User: Which surface of the ricin B lectin domain-containing protein from Leucocoprinus birnbaumii does this 92-residue minibinder cover?

Target: MSLPNGNYWITSAIDNERIGRVRNETPNGYPKPIVTHTNDRGSAVWQFEVQPDGLFVLKAKGVIVGADTSGNYPVKAFVSSDPDPNEITTEWAIQLLPSSSGDLGRSGYIVDPQSNMAWTAPRSEPEYSYAVTVKPFNANDQEQKFFFTMPILD

Starting binder: DDEDRKIFREFYRLIKEFAEKHFKELKYQFEKNGGSLESLAEALESLDLRKYAKPAIEQLGSGDEAFWYNKFMDLVVDRVIEIIEEEEKEEQ

This is the structural model for those sequences.
Amino acid sequence: MSLPNGNYWITSAIDNERIGRVRNETPNGYPKPIVTHTNDRGSAVWQFEVQPDGLFVLKAKGVIVGADTSGNYPVKAFVSSDPDPNEITTEWAIQLLPSSSGDLGRSGYIVDPQSNMAWTAPRSEPEYSYAVTVKPFNANDQEQKFFFTMPILD
Amino acid sequence: DDEDRKIFREFYRLIKEFAEKHFKELKYQFEKNGGSLESLAEALESLDLRKYAKPAIEQLGSGDEAFWYNKFMDLVVDRVIEIIEEEEKEEQ
């Protein structure tokens, strides 16, 4: 079963902190990092857009998010223009784990099916946000596990 | 991986150190210019942020120096604003 289109929080299973863009970004047009530990400081709402092939385009603050998956490189929001699809993966497989109860949220992995590289969020510390990167997919790596939850509006 | 985390921890430690060391000047430039994020970025450039960040960026090994420099700058900006907000909260 796939996730429906819509708005989500993405929460790292390693520390239950959201990932996203930093709250205060300079408007300089360079790609922006996706970082951990954004519950109180960053934009946490993601737009999930399913494509005809079942992969997802993921957007942070309305901006396409991708990565160079030829190595352990950062996940970036491309704020000026869409990235070159020959260099940057922008369509992601969301590999869901079985639902374990009546939870409305789901858990799983975010993977480039071509390279088998997966989003990886290191454990945050109280004072530090870390970059989310891609690394070889490993279903046993808790840094690669995320929760996908529809936000509750105020 | 533990070695990656050590490198990123040092990167973020330097962000905090720079923001705190230059806080008074950065706050002045921010407020003088009506709370402009552009004015903070300009002030960071004039304080030679790129030279300060370069050793940490070189340790990352990913090859995209411009990306990491702009991440460093954005996080210094974010930290400065966080300190300003903390000061205003304590004054209330």

Advisor: Mostly loops. Binder helix 1 lies against target Glu125 to Tyr130, while helix 4 runs along target Val22 to Pro33 and reaches Pro74 and Lys76. All structures and binding outcomes here are computed, not measured. Swaps are always in the binder, and the residues they contact are the target's.

User: Do serine 62 to glycine and phenylalanine 67 to aspartate strengthen or weaken the complex? Ser62 has no stable contact; Phe67 rests on Pro31, Pro33, Pro74 and Lys76.

Advisor: They weaken it, by prediction, and the mutant cannot be placed reliably. Aspartate probably suits that proline-rich patch poorly, though glycine may also loosen the binder's loop.

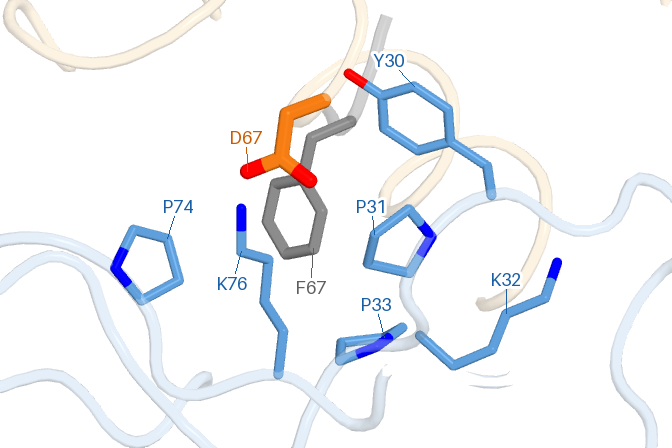
Phenylalanine 67 to aspartate near target Pro31, Pro33, Pro74 and Lys76, with old side chains gray, new ones orange and target residues blue. Each close-up shows one of several predicted models, with close polar atoms joined by dashes; some don't hold up in repeat predictions, and the text doesn't count them.

User: Does phenylalanine 8 to glutamine, at a position against Tyr130, make a weaker binder?

Advisor: No, a stronger one in the prediction, and it becomes the current lead. Gln8 still lies against Tyr130, so the contacts don't explain the gain.

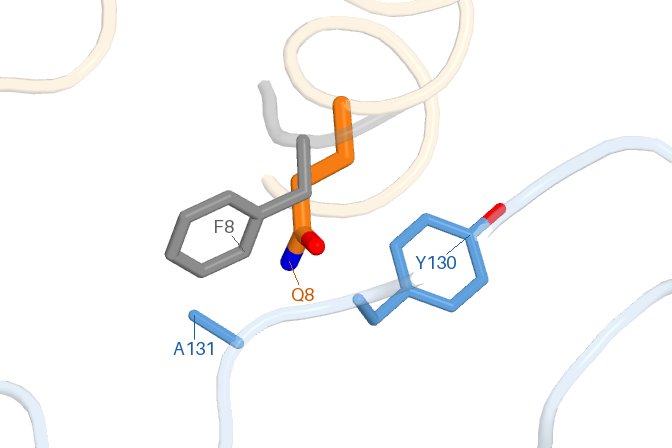
Phenylalanine 8 to glutamine beside target Tyr130 and Ala131.

User: Is the mutant with leucine 37 to glutamate and isoleucine 81 to proline a weaker or stronger partner? Leu37 grazes Glu25, Thr26 and Pro27; Ile81 meets Asn24.

Advisor: Much weaker, it appears, with no dependable modelled placement. Proline could disrupt helix 4, and glutamate could repel target Glu25.

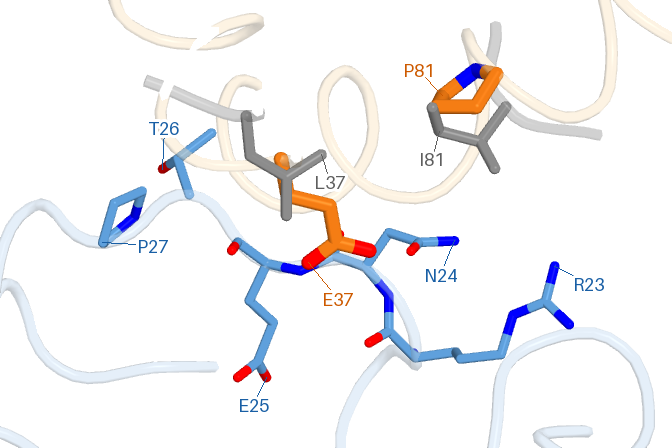
Leucine 37 to glutamate and isoleucine 81 to proline, overlaid on the earlier pose near target Arg23 to Pro27.

User: Does leucine 37 to glutamine alone, by that same loop, weaken or strengthen binding?

Advisor: It sharply weakens predicted binding, again leaving the placement uncertain. Since leucine's contact is so light, its job may be to support the binder's own fold.

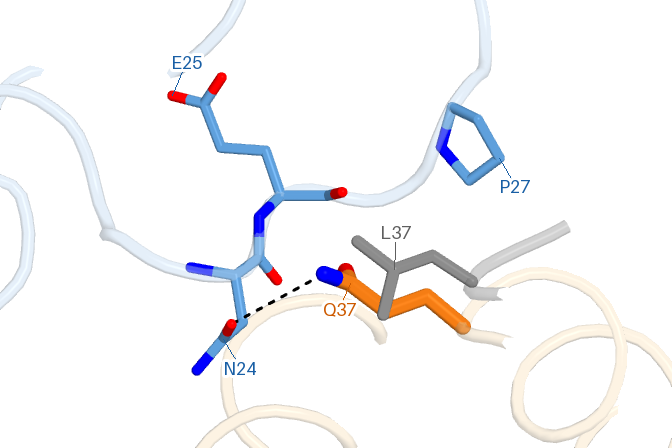
Leucine 37 to glutamine near target Asn24, Glu25 and Pro27.

User: Do aspartate 4 to glutamate and tyrosine 12 to phenylalanine strengthen or weaken the complex? Asp4 has no regular partner; Tyr12 lies on Glu127 and Tyr128, hydrogen-bonding to the Glu127 backbone.

Advisor: They strengthen the modelled complex, giving a new lead. Phe12 keeps the packing without the hydrogen bond, and Glu4 finds no lasting contact here, so the cause is unclear.

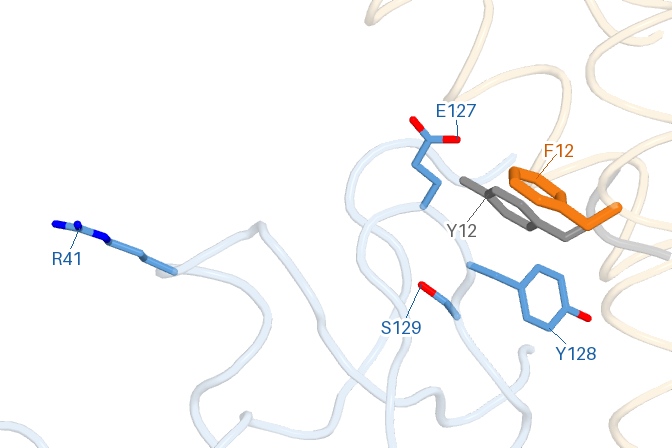
Tyrosine 12 to phenylalanine beside target Glu127, Tyr128 and Ser129.

User: Do phenylalanine 12 to valine and alanine 66 to tryptophan make a weaker binder? Phe12 covers Glu127 and Tyr128; Ala66 sits against Tyr30.

Advisor: Yes, weaker, as computed. Val12 reaches only Tyr128, Trp66 merely brushes Tyr30, and binder Asp64 loses its hydrogen bond to Tyr30. Valine may be too short, tryptophan too bulky, or both.

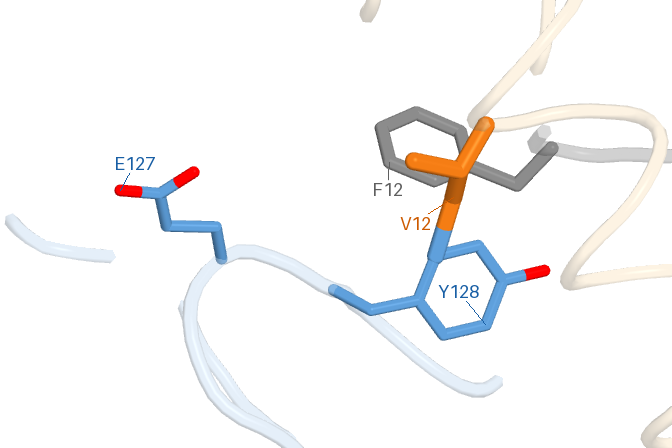
Phenylalanine 12 to valine beside target Glu127 and Tyr128.

User: Is the leucine 37 to histidine mutant a weaker or stronger partner? Here leucine contacts Asn24.

Advisor: Far weaker, the prediction says. His37 keeps that contact and hydrogen-bonds to the Glu25 backbone, while binder Asp64 loses its bond to Tyr30. The added bond apparently cannot replace a hydrophobic side chain here.

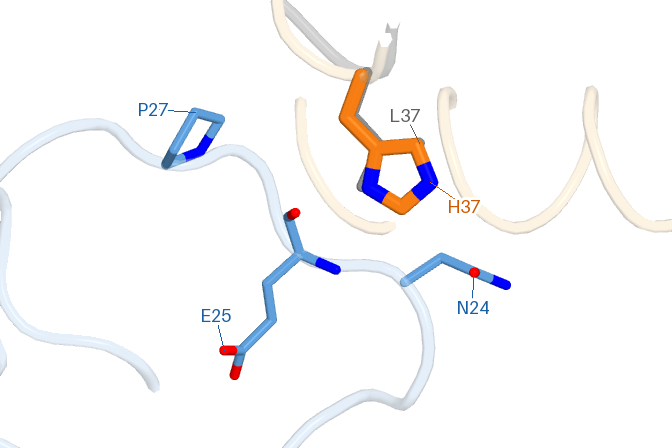
Leucine 37 to histidine near target Asn24, Glu25 and Pro27.

User: Do lysine 71 to phenylalanine and glutamate 90 to alanine weaken or strengthen binding? Lys71 touches Pro33 and Ala131 and hydrogen-bonds to Tyr128 and the Ser129 backbone; Glu90 has no steady contact.

Advisor: They strengthen predicted binding, and this is now the current lead. Phe71 gives up the hydrogen bonds but adds Val35 to Pro33 and Ala131, while Ala90 stays unengaged. A ring plausibly suits this nonpolar patch, though the swaps aren't separated.

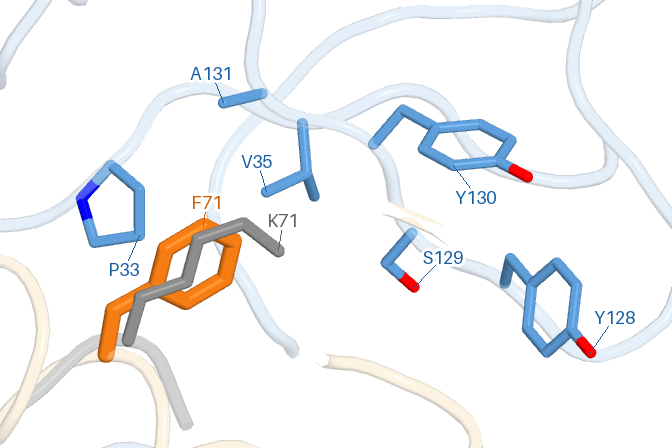
Lysine 71 to phenylalanine among target Pro33, Val35 and Tyr128 to Ala131.

User: Do phenylalanine 12 to tyrosine and glutamate 85 to glutamine strengthen or weaken the complex? Phe12 spans Tyr128 to Tyr130; Glu85 forms a salt bridge with Arg23.

Advisor: Neither, by prediction, so the lead stands. Tyr12 adds a hydrogen bond to the Ser129 backbone. Gln85 loses the bridge, but binder Asp78 pairs with Arg23, perhaps compensating.

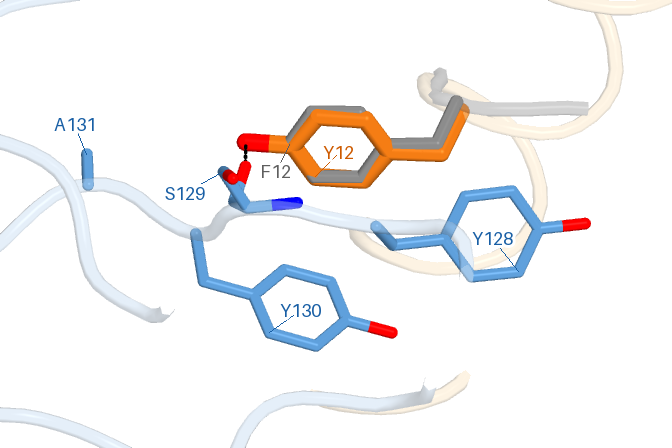
Phenylalanine 12 to tyrosine beside target Tyr128 to Ala131.

User: Do glutamate 4 to asparagine and arginine 5 to glycine make a weaker binder? In the current lead, Glu4 pairs with Lys135, while Arg5 pairs with Glu125 and touches Tyr130.

Advisor: No, predicted binding is about unchanged, and the lead stays. Both salt bridges go, as does binder Lys16's with Glu127. They may be worth little, or be offset by new hydrogen bonds from binder Gln8 to Ala131 and Asp78 to Asn39.

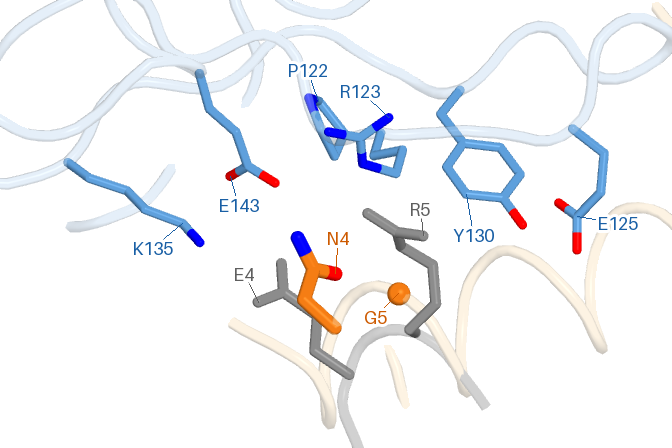
Glutamate 4 to asparagine and arginine 5 to glycine near target Glu125, Tyr130 and Lys135.

User: Is the mutant with asparagine 70 to glutamate and phenylalanine 71 to glutamine a weaker or stronger partner? Asn70 hydrogen-bonds to Asn28 and touches Tyr30; Phe71 covers Pro33, Val35 and Ala131.

Advisor: Much weaker, it appears from the modelling. Glu70 keeps both contacts, but Gln71 retains only Pro33. Lost nonpolar packing is the likelier cause, although the added charge could contribute.

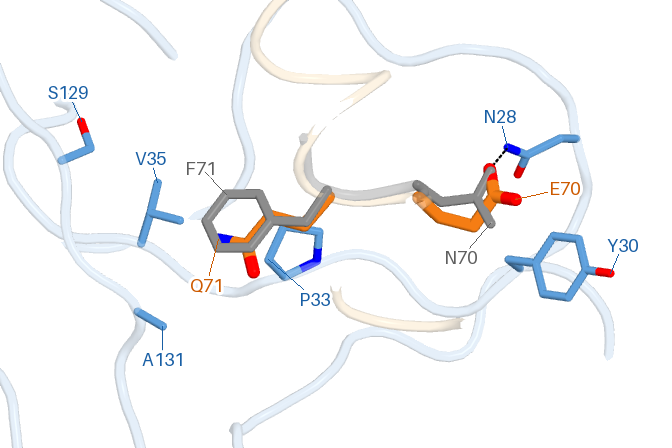
Asparagine 70 to glutamate and phenylalanine 71 to glutamine near target Asn28, Tyr30, Pro33, Val35 and Ala131.

User: Do arginine 13 to valine and aspartate 78 to tryptophan weaken or strengthen binding? Arg13 skims Tyr128; Asp78 touches Val22 and hydrogen-bonds to Asn24's side chain and backbone.

Advisor: They greatly weaken predicted binding. Val13 still skims Tyr128, but Trp78 leaves Asn24 for Arg41, and binder Leu75 and Val77 lose Val22 and Thr26. That loop probably needs a small hydrogen-bond acceptor.

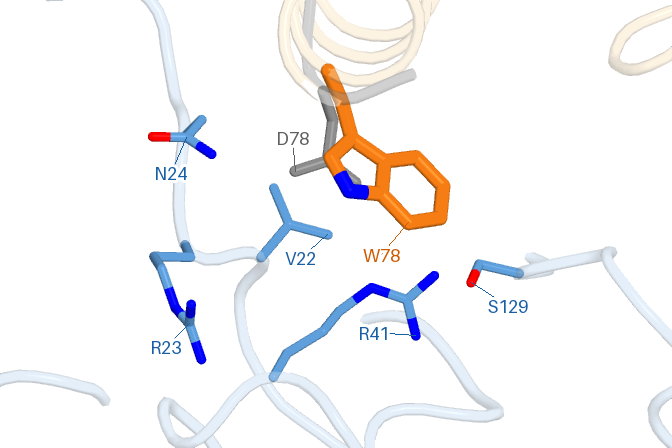
Aspartate 78 to tryptophan near target Val22, Asn24 and Arg41.

User: Do arginine 13 to tyrosine and leucine 37 to glutamine strengthen or weaken the complex? The old residues lightly touch Tyr128 and Glu25 to Pro27, respectively.

Advisor: They weaken it, as modelled. Tyr13 settles onto Tyr128, while Gln37 only brushes its loop. Glutamine is the likely culprit, given its earlier effect alone.

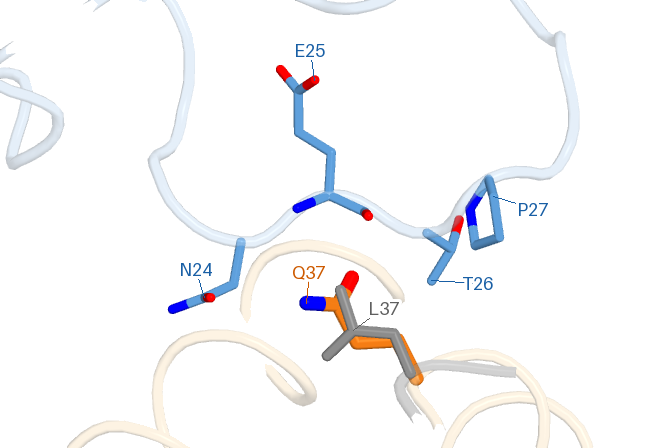
Leucine 37 to glutamine near target Asn24 to Pro27.

User: Do phenylalanine 71 to tyrosine and glutamate 85 to tryptophan make a weaker binder? Phe71 sits on Pro33, Val35 and Ala131; Glu85 pairs with Arg23.

Advisor: No, computed binding is about the same, and the lead holds. Tyr71 keeps the packing and hydrogen-bonds to the Ser129 and Ala131 backbones, while Trp85 hardly reaches Arg23. The effects may be small or may cancel.

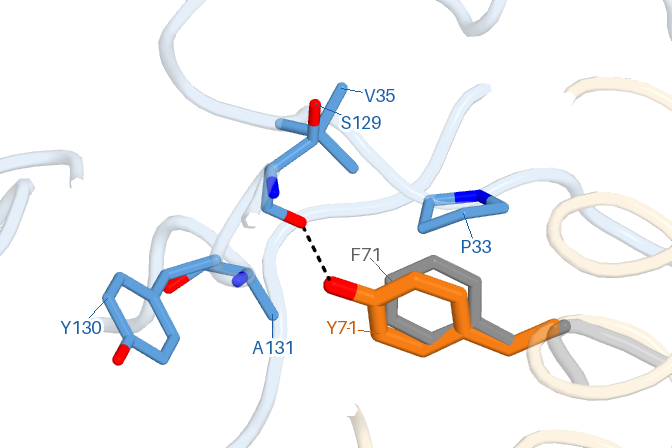
Phenylalanine 71 to tyrosine among target Pro33, Val35, Ser129 and Ala131.

User: Is the mutant with arginine 13 to glutamate and isoleucine 15 to alanine a weaker or stronger partner? Arg13 grazes Tyr128; Ile15 has no stable contact.

Advisor: Stronger, by prediction, making it the current lead. Glu13 lies against Tyr128 and hydrogen-bonds to it, and binder Gln8 engages Ala131. That firmer hold may explain the gain, though Ala15 could help indirectly.

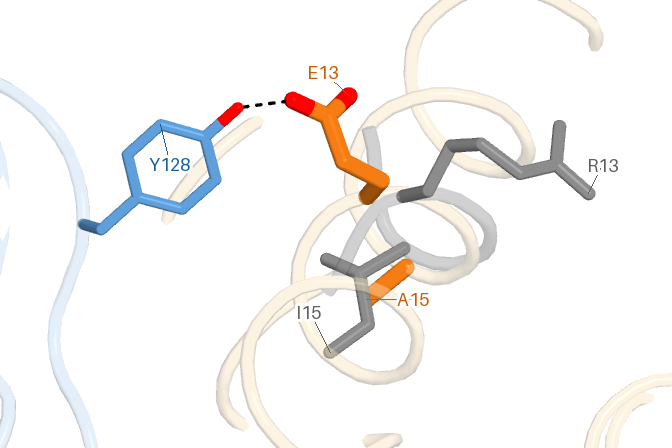
Arginine 13 to glutamate and isoleucine 15 to alanine, with target Tyr128.

User: Do asparagine 70 to tyrosine and phenylalanine 71 to tryptophan weaken or strengthen binding? Asn70 bonds to Asn28 and touches Tyr30; Phe71 covers Pro33, Val35 and Ala131.

Advisor: Neither; predicted binding is steady, so the lead remains. Tyr70 trades its hydrogen bond for packing on Asn28, and Trp71 covers the same patch, which seems to accept various aromatic rings.

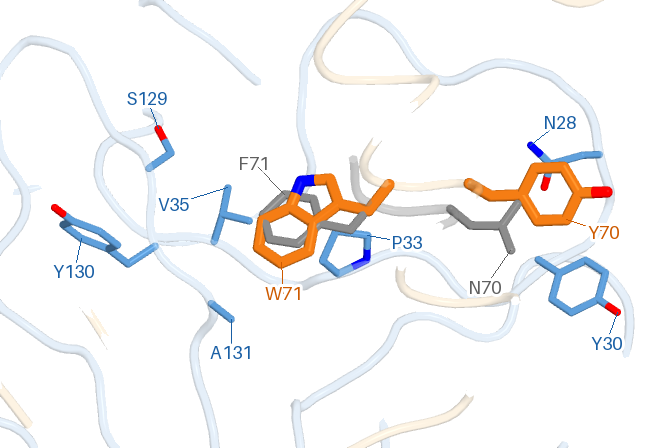
Asparagine 70 to tyrosine and phenylalanine 71 to tryptophan near target Asn28, Tyr30, Pro33, Val35 and Ala131.

User: Do methionine 73 to histidine and isoleucine 81 to phenylalanine strengthen or weaken the complex? Met73 rests on Thr26, Ile81 on Asn24.

Advisor: They weaken the predicted complex. Both contacts persist and His73 hydrogen-bonds to Thr26, but binder Val77 loses Thr26 and Asp78 loses its bond to the Asn24 backbone. The rings may crowd this loop.

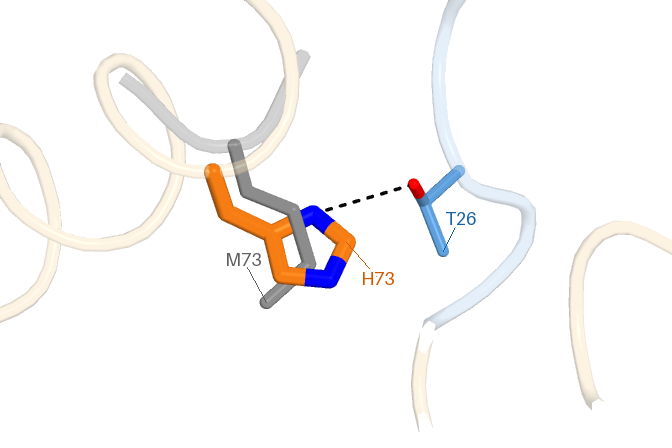
Methionine 73 to histidine beside target Thr26.

User: Do arginine 9 to lysine and alanine 56 to valine make a weaker binder? Arg9 pairs with Glu125, hydrogen-bonds to Tyr128 and touches Tyr130; Ala56 has no regular partner.

Advisor: No, a stronger one, as computed, and it takes the lead. Lys9 simply lies against Glu125 and Tyr128, and Val56 makes no steady contact, so the interface doesn't explain the gain.

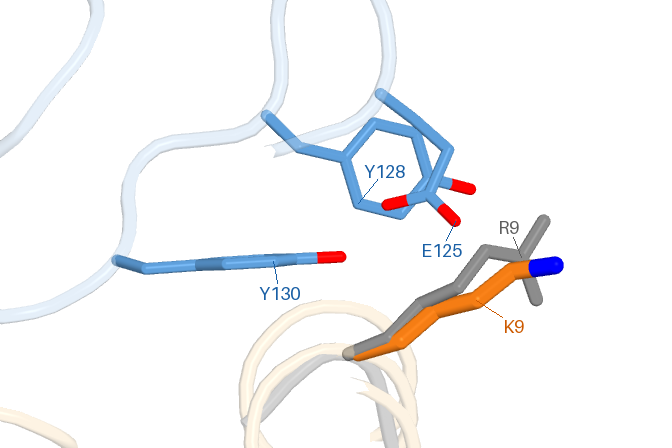
Arginine 9 to lysine near target Glu125, Tyr128 and Tyr130.

User: Which design is best overall?

Advisor: That last mutant, predicted to bind far better than the start, with a confidently modelled interface. It carries forward Glu4, Gln8, Lys9, Phe12, Glu13, Ala15, Val56, Phe71 and Ala90.

Final binder: DDEERKIQKEFFELAKEFAEKHFKELKYQFEKNGGSLESLAEALESLDLRKYAKPVIEQLGSGDEAFWYNFFMDLVVDRVIEIIEEEEKAEQ

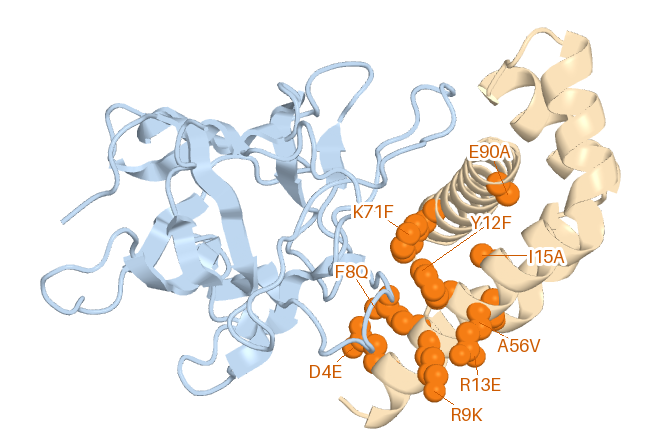
The final complex, with the target pale blue, the binder pale orange and side chains changed from the start as orange spheres.

User: What does this target want from a binder?

Advisor: The predictions favor aromatic rings at binder positions 67 and 71, over target Pro33, Val35, Pro74 and Ala131. They favor Asp78 hydrogen-bonded to target Asn24, alongside Asp74, never swapped, which holds Thr26 and Lys32. On helix 1, they favor Gln8 by target Tyr130 and Ala131, with an aromatic at 12 and Glu13 against Tyr128. The salt bridges from binder positions 4, 5 and 85 look dispensable.

They argue most clearly against polar replacements for binder Leu37. On the less certain evidence of paired swaps, they also disfavor aspartate at 67, glutamine at 71, proline in helix 4, and bulky rings at 66, 73, 78 or 81.